Scientist: The target is POP5 from an oomycete, a protein subunit of ribonucleases P and MRP. This sequence may cover just one domain of it: MVRLKTRYLVVEATGSRKLAVKKEDILALIRESITKSYGDFGSGLSQYAFQVLYYNMKTRLAVIRCAREMCKMVETSLVFVTYVHNQDVSLRVARVCGKSSSVAYTQALL

The binder is a nanobody, numbered sequentially along its chain, and it starts as: EVQLQESGGGLVQAGGSLRLSCAASGRTDDLYGMGWFRQAPGKEREFVAEILLFVGYPYYADSVKGRFTISRDNAKNTVYLQMNSLKPEDTAVYYCAAASYGKNRYGYWGQGTQVTVSS

This is the structural model for those sequences.
């Protein structure tokens, strides 16, 4: 059995001080960007290429889990997100982790 | 290069419903979001609702959640705002707006359609 390798992307959301973004919004924005960039096939892939595990509204840090081979597509798609909810927003990968224990520590730093 | 045409405004009694439409024409290939704003006399324009065009993910202002529904028909390049349980406070000019990829804000605007809710 081939062992599936997983990556955890720590993603920072930046924008106005009143930015009100939820985990579900981040998921939708990434799916929207993937669908735009990769067309009809991207629409199908965007539903299972990644999972948004956590989002902390105070630190504006999200944790995204994806398969190693999907990581670049997700990371590239973040670059094209520029606003949501009538507000400017930027999403960028601050850190890439191979272990969920590193993600748990980042989450605890809330 | 993108033109937006609103329709569906009018006069309605409180508690009633209206459905607004916004048709986009021109270079629509690069649009990723469309939405609605409103402006009452003497007030600043305020956000009402928006929808991401490829995945259909909606977002609403708190003042309209549960009463208004935004939807889209990509084959017609049209978005809709279904407004239910209308209140006199919803009286305003409603503007359609669109955002293209690579821009920070809504760059395209319609001329507006009047919605008047009588008590």
């Amino acid at each position: 059995m081939v062992r599936l390798k997983t990556r955890y992307l720590v993603v920072e959301a930046t924008g106005s001080r009143k930015l009100a973004v939820k985990k579900e919004d981040i998921l939708a924005l990434i799916r929207e960007s993937i669908t735009k960039s990769y067309g009809d096939f991207g629409s199908g892939l965007s539903q299972y290429a990644f999972q948004v595990l956590y989002y902390n509204m105070k630190t504006r840090l999200a944790v995204i889990r994806c398969a190693r081979e999907m990581c670049k597509m997700v990371e590239t798609s973040l670059v094209f997100v520029t606003y949501v909810h009538n507000q400017d927003v930027s999403l960028r990968v601050a850190r890439v982790c191979g272990k969920s224990s590193s993600v748990a520590y980042t989450q605890a730093l809330l | 290069e993108v033109q937006l045409q609103e329709s569906g405004g009018g006069l309605v009694q409180a508690g009633g419903s209206l459905r607004l439409s916004c048709a986009a024409s021109g270079r629509t290939d690069d649009l990723y979001g469309m939405g609605w704003f409103r402006q009452a006399p003497g007030k600043e324009r305020e956000f009402v609702a928006e929808i991401l065009l490829f995945v259909g993910y909606p977002y609403y202002a708190d003042s309209v959640k549960g009463r208004f529904t935004i939807s889209r028909d990509n084959a017609k390049n049209t978005v809709y705002l279904q407004m239910n349980s209308l209140k006199p406070e919803d009286t305003a000019v409603y503007y359609c707006a669109a955002a293209s990829y690579g821009k920070n804000r809504y760059g395209y605007w319609g001329q507006g359609t009047q919605v008047t809710v009588s008590s």

Where does it sit?

Colleague: On a helical stretch of the target from E24 to K36, and a target loop from Y83 to D88. The structures are predictions, and every binding verdict is computed from them rather than measured.

Scientist: The first step is R105K+Y106H, in CDR3. R105 forms a salt bridge with target D88, and Y106 rests on target Y83. Does the variant bind more tightly than the baseline, our best design so far?

Colleague: No, predicted binding is weaker, and no reliable pose emerges. Lysine keeps the charge but lacks arginine's broad bonding group, while histidine offers less ring surface. Either could be responsible.

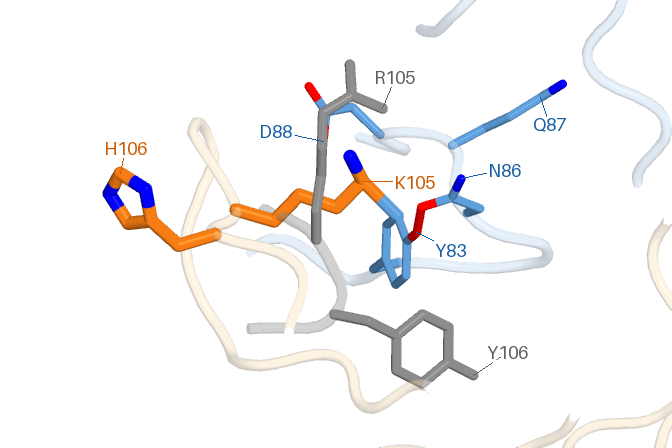
R105K+Y106H near target Y83, N86 and D88, with old side chains gray, new ones orange and target residues blue. Only one of the repeated predictions is pictured each time, with dashes for its possible hydrogen bonds; only those that persist from model to model count as bonds in the text.

Scientist: In L53I+Y101I, CDR2's L53 only grazes target E32, while CDR3's Y101 lies against target K36 and F80. Tighter, looser or the same?

Colleague: About the same in the prediction, so the baseline stays. I53 makes a backbone hydrogen bond to target E32, and I101 keeps both of tyrosine's partners, suggesting that an aromatic ring is optional there.

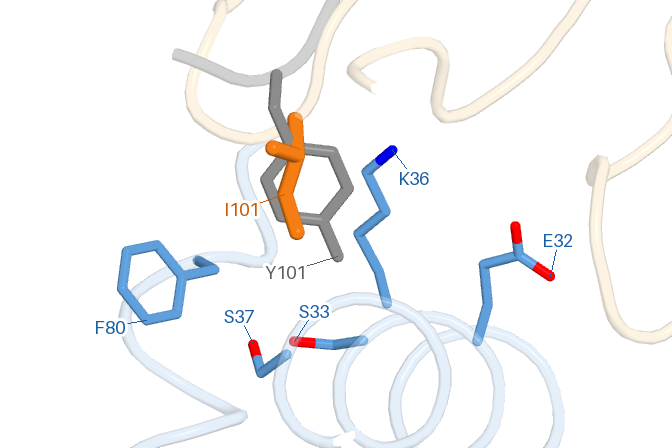
Y101I beside target E32, K36 and F80.

Scientist: Y106R alone replaces the ring resting on target Y83. What is the expected affinity change?

Colleague: A large decrease, with no dependable placement of the binder. A flexible, charged side chain is probably a poor stand-in for tyrosine, either against the target or in supporting CDR3.

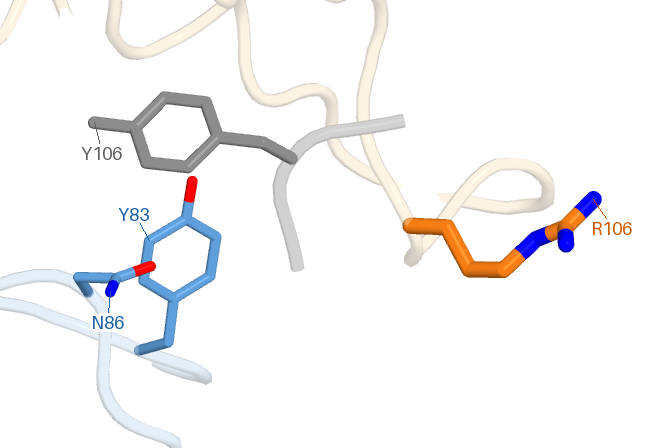
Y106R, laid onto the earlier design's pose, near target Y83 and N86.

Scientist: Consider Y57R+N104L. CDR2's Y57 covers target E24, D25 and A28 and hydrogen-bonds to D25. CDR3's N104 brushes target T82, Y83 and D88. A stronger or weaker candidate?

Colleague: Much weaker, the prediction suggests, and the pose is uncertain. Losing the ring could hurt, as could putting a greasy leucine near the target's aspartate. This pair cannot separate the two.

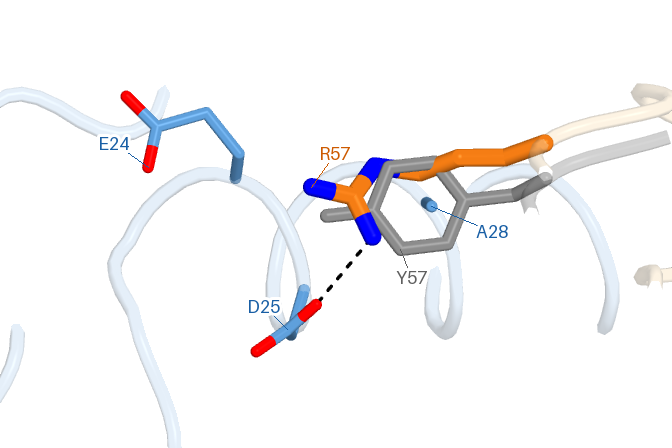
Y57R beside target E24, D25 and A28.

Scientist: CDR2's F54 lies against target E32, T35 and K36, and its backbone hydrogen-bonds to E32. Is F54L a poorer binder?

Colleague: No, it is predicted to be better, and becomes the baseline. Leucine keeps all the same contacts, so they don't explain the gain. Perhaps it fits the carbon portions of those side chains more comfortably than a rigid ring.

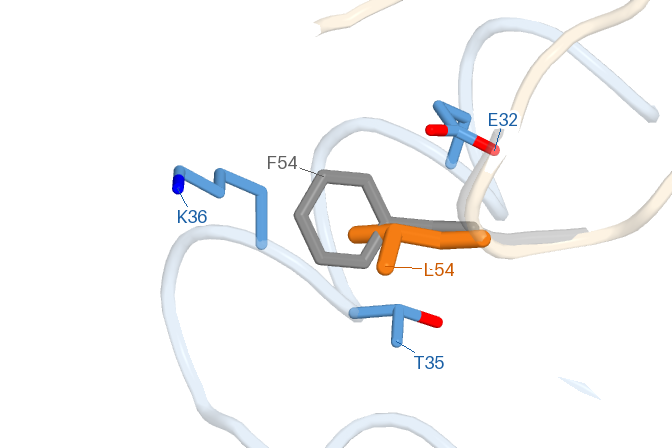
F54L against target E32, T35 and K36.

Scientist: L54P+Y101W changes that leucine and the tyrosine touching target K36. True or false: binding weakens.

Colleague: True, and greatly so in the model, which finds no convincing pose. Proline restricts the backbone and has no amide hydrogen to donate, so it may distort CDR2, though the bulky tryptophan could also contribute.

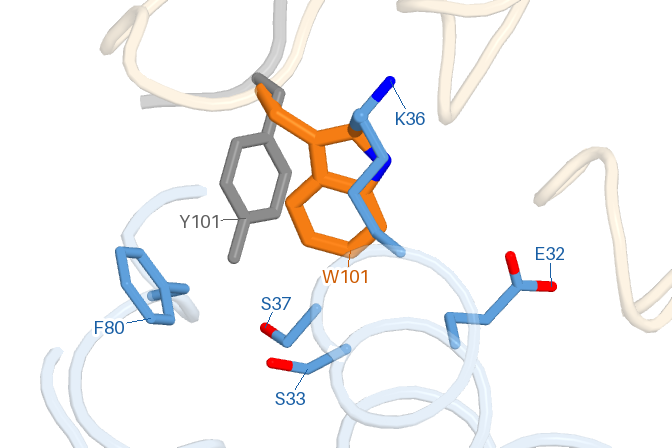
Y101W near target E32, K36 and F80.

Scientist: D29S+Y32R is in CDR1. The binder's D29 bonds to target K36 through its backbone, and its Y32 touches target E32 and Y83. Does this bind more tightly?

Colleague: No, predicted binding is essentially unchanged, and neither substitution is kept. S29 retains the backbone bond. R32 lies on target Y83 and hydrogen-bonds to its side chain and backbone, while binder E50 trades a bond to target H85 for one to Y83. Gains and losses may cancel.

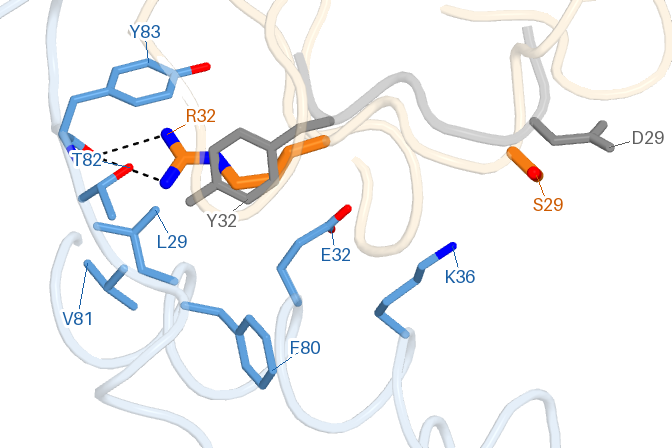
D29S+Y32R near target E32, K36 and Y83.

Scientist: L54S+Y57K replaces the leucine on target E32, T35 and K36 and the tyrosine on target D25 and A28. Your verdict?

Colleague: Far looser, as computed, with no trustworthy pose. Both substitutions take nonpolar surface away from the helix, and lysine's attraction to the nearby acids apparently cannot compensate.

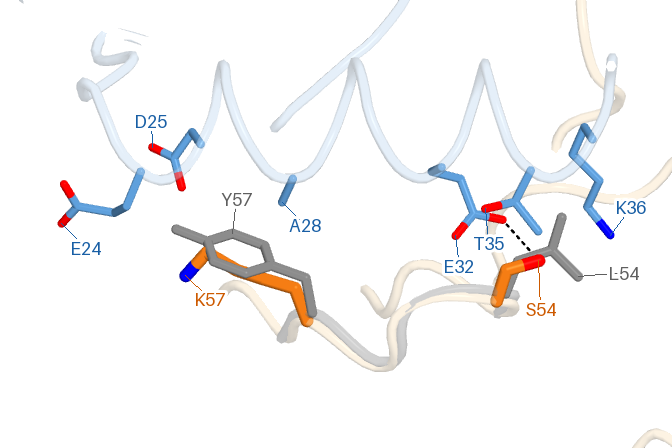
L54S+Y57K along target D25, A28, E32, T35 and K36.

Scientist: What affinity change is expected from Y101W alone, where tyrosine touches target K36?

Colleague: None to speak of, so tyrosine stays. Tryptophan spreads over target E32, S33, K36 and F80, but broader contact need not mean a better fit. Its tolerance here points to proline as the main problem in L54P+Y101W.

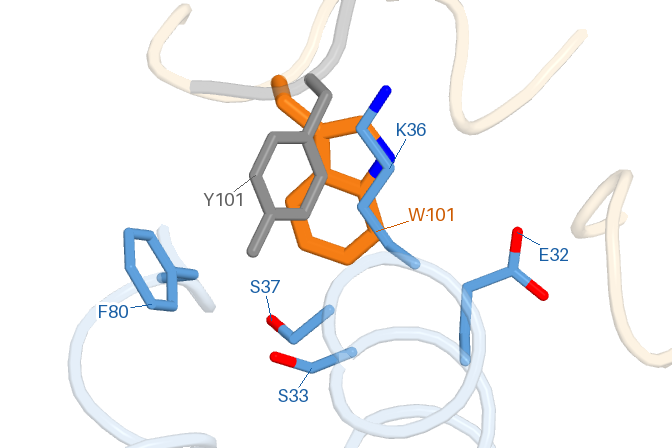
Y101W beside target E32, S33, K36 and F80.

Scientist: In Y32G+E50L, binder Y32 touches target E32 and Y83, and CDR2's E50 hydrogen-bonds to the backbone of target H85. Stronger or weaker?

Colleague: Much weaker, going by the prediction, and the binder has no settled position. Glycine removes a packing surface and leucine's side chain cannot hydrogen-bond, so two attachments to the target loop are probably lost together.

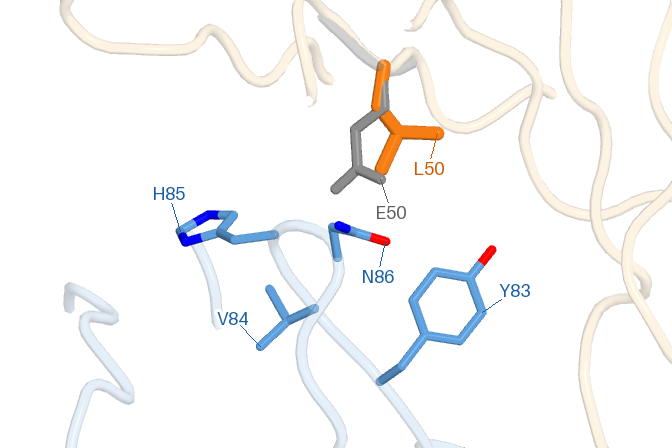
E50L, laid onto the earlier design's pose, near target Y83, H85 and N86.

Scientist: Y57S+Y101M changes the tyrosine on target D25 and A28 and the one on target K36. Is it a poorer binder?

Colleague: Yes, far poorer in the model, with no credible pose. Position 101 has tolerated other hydrophobic residues, so I suspect serine, which keeps a hydroxyl but loses the ring's reach and surface.

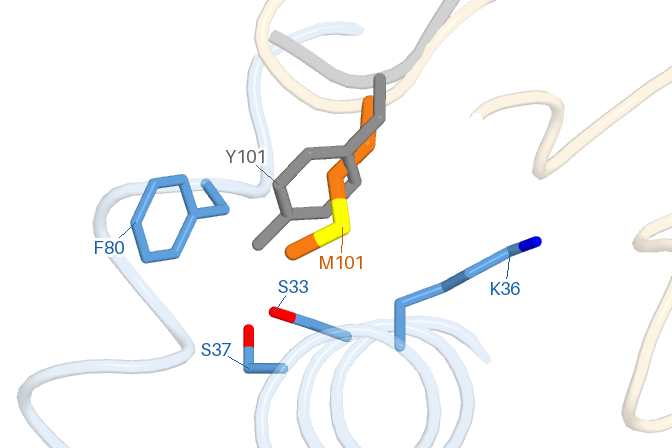
Y101M near target S33, K36 and F80.

Scientist: Y57R alone replaces the tyrosine that touches target A28 and bonds to target D25. True or false: binding weakens.

Colleague: True, it is predicted to weaken. Arginine does reach target E24, D25 and A28, and forms a salt bridge with D25. An exposed charge pair seems to be worth less here than a flat ring with a hydrogen bond.

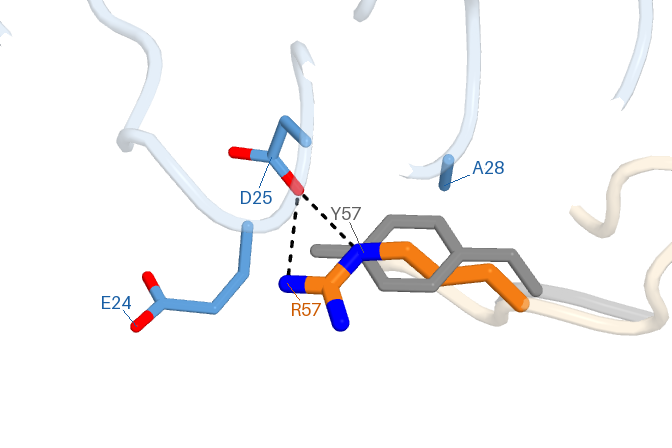
Y57R against target E24, D25 and A28.

Scientist: In Y32R+L52M, binder Y32 touches target E32 and Y83, and CDR2's L52 sits on target A28, L29 and E32. Does the pair bind more tightly?

Colleague: Yes, it is modelled as tighter and becomes the baseline. R32 keeps both partners, adding a salt bridge to target E32 and a hydrogen bond to the backbone of target Y83. M52 covers the same patch as leucine. Binder Y57 and N104 gain hydrogen bonds, while D29 and L54 lose their backbone ones. Arginine may help by linking helix and loop, but it brought no gain alongside D29S, so the credit belongs to the pair.

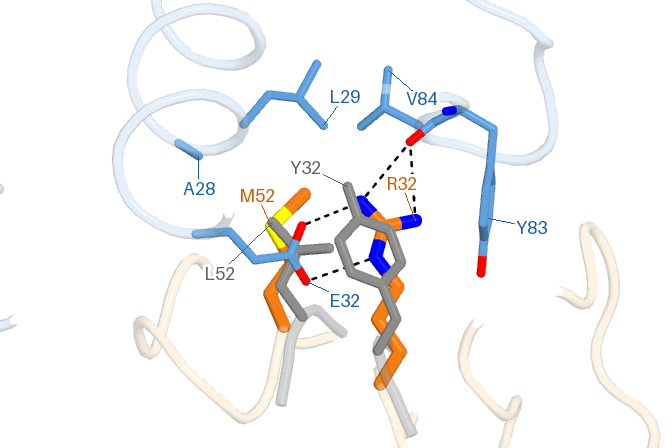
Y32R+L52M among target A28, L29, E32 and Y83.

Scientist: L54G+S100T changes the leucine on target E32, T35 and K36, and a CDR3 serine that skims target Y83. Tighter, looser or the same?

Colleague: Looser, by prediction. G54 makes only a backbone bond to target E32, T100 has no lasting contact, and binder R32 loses its salt bridge. The missing leucine packing is a plausible cause, though it isn't isolated.

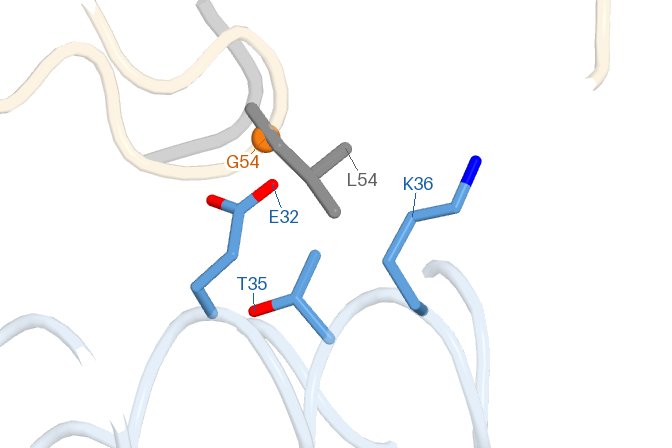
L54G beside target E32, T35 and K36.

Scientist: And the expected affinity change for L54I, at that same three-residue patch?

Colleague: A decrease. Isoleucine touches the same target residues, but binder Y57 loses its bond to the backbone of target D25. Branching closer to the backbone may shift CDR2, so shape seems to matter as well as hydrophobicity.

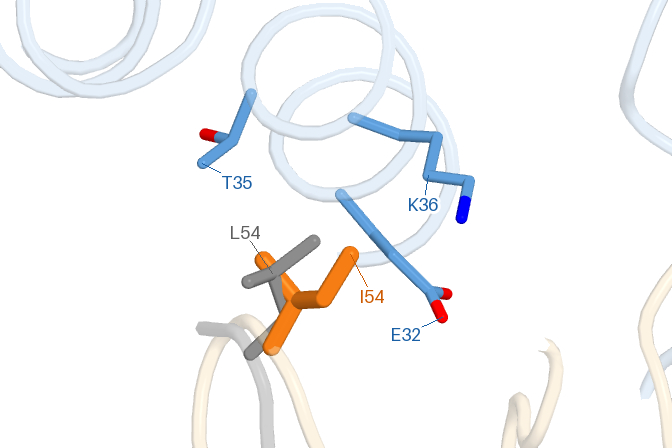
L54I against target E32, T35 and K36.

Scientist: L54T+Y59Q replaces that leucine along with CDR2's Y59, which rests on target H85. A stronger or weaker candidate?

Colleague: Far weaker as modelled, with no clear pose. Threonine branches like isoleucine and is smaller and more polar, while glutamine removes a ring from beside the target's histidine. Both could cost packing.

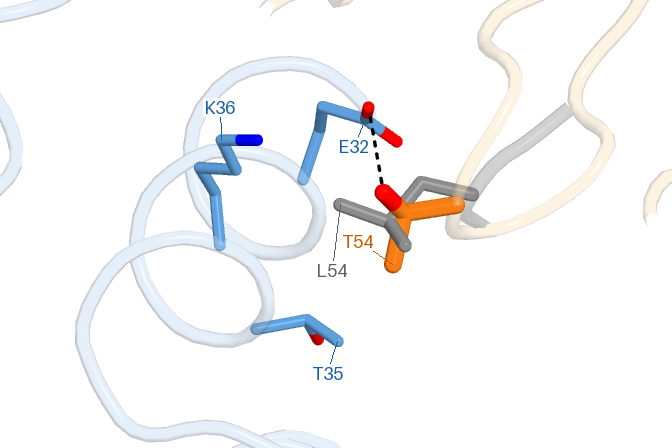
L54T near target E32, T35 and K36.

Scientist: Consider Y101W+N104R. Y101 now touches target E32 and K36 and hydrogen-bonds to E32. N104 touches target Y83 and hydrogen-bonds to target D88. A poorer binder?

Colleague: No, a better one in the prediction, and it becomes the baseline. W101 keeps the packing without the hydrogen bond. R104 lies along target Y83 and D88 and forms a salt bridge with D88. Tryptophan alone was neutral on an earlier baseline, so arginine is the likelier contributor, though the two may cooperate.

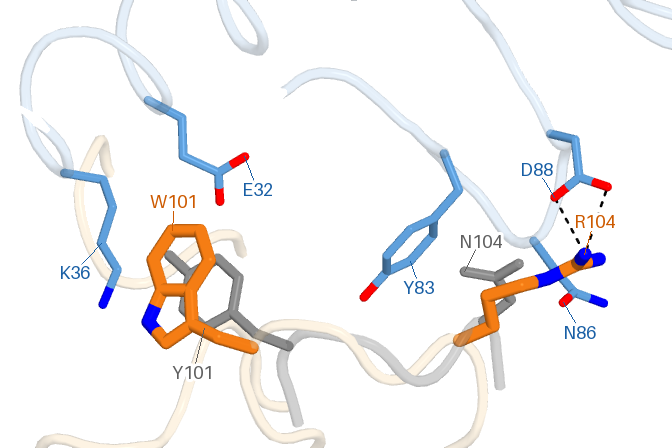
Y101W+N104R near target E32, K36, Y83 and D88.

Scientist: CDR3's K103 makes a backbone hydrogen bond to target Y83. True or false: K103S weakens binding.

Colleague: False, predicted binding barely shifts, and lysine stays. Serine makes the same bond, presumably because the contact depends on the binder's backbone.

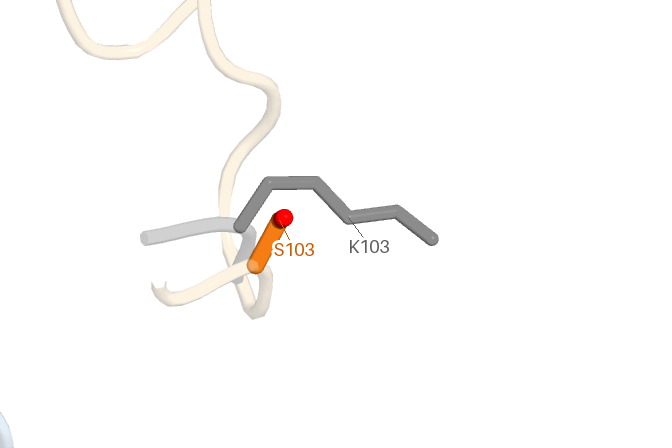
K103S, with no target residue close enough to be drawn.

Scientist: Which design is best overall?

Colleague: The one carrying Y32R+L52M+F54L+Y101W+N104R. It is predicted to bind far better than the start, although its modelled interface is only moderately confident. Its sequence is: EVQLQESGGGLVQAGGSLRLSCAASGRTDDLRGMGWFRQAPGKEREFVAEIMLLVGYPYYADSVKGRFTISRDNAKNTVYLQMNSLKPEDTAVYYCAAASWGKRRYGYWGQGTQVTVSS

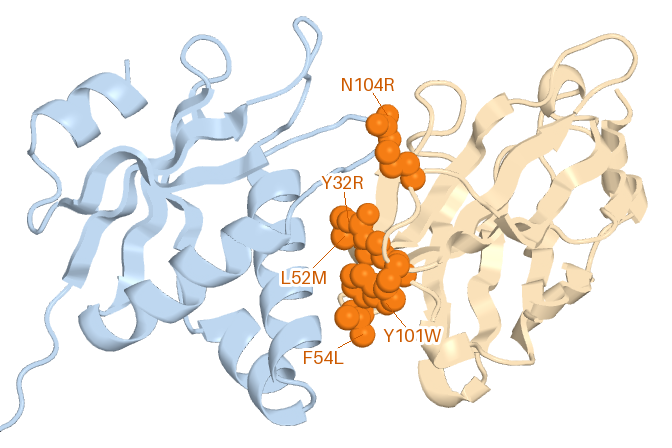
The final complex, with the target pale blue, the binder pale orange and side chains that differ from the start as orange spheres.

Scientist: What does this target want from a binder?

Colleague: The predictions favor shaped, largely nonpolar side chains along its helix. That means tyrosine at binder position 57 over target E24, D25 and A28, methionine or leucine at 52 over target A28 and L29, and leucine at 54 against target E32, T35 and K36. Binder position 101 is more forgiving, accepting tyrosine, tryptophan or isoleucine.

Toward the target loop, they favor arginines that both pack and pair with an acid: binder R32 between target E32 and Y83, and binder R104 between target Y83 and D88, though each gain came with a second substitution. Binder E50 and Y59, both at target H85, are best kept, on the evidence of paired changes only. Position 103 contributes through its backbone.

The predictions discourage replacing binder Y57 or Y106 with arginine, and putting isoleucine at 54. Proline and small residues at 54 also fared poorly in pairs. A nearby acid on the target is not reason enough to trade a well-fitted ring for a positive charge.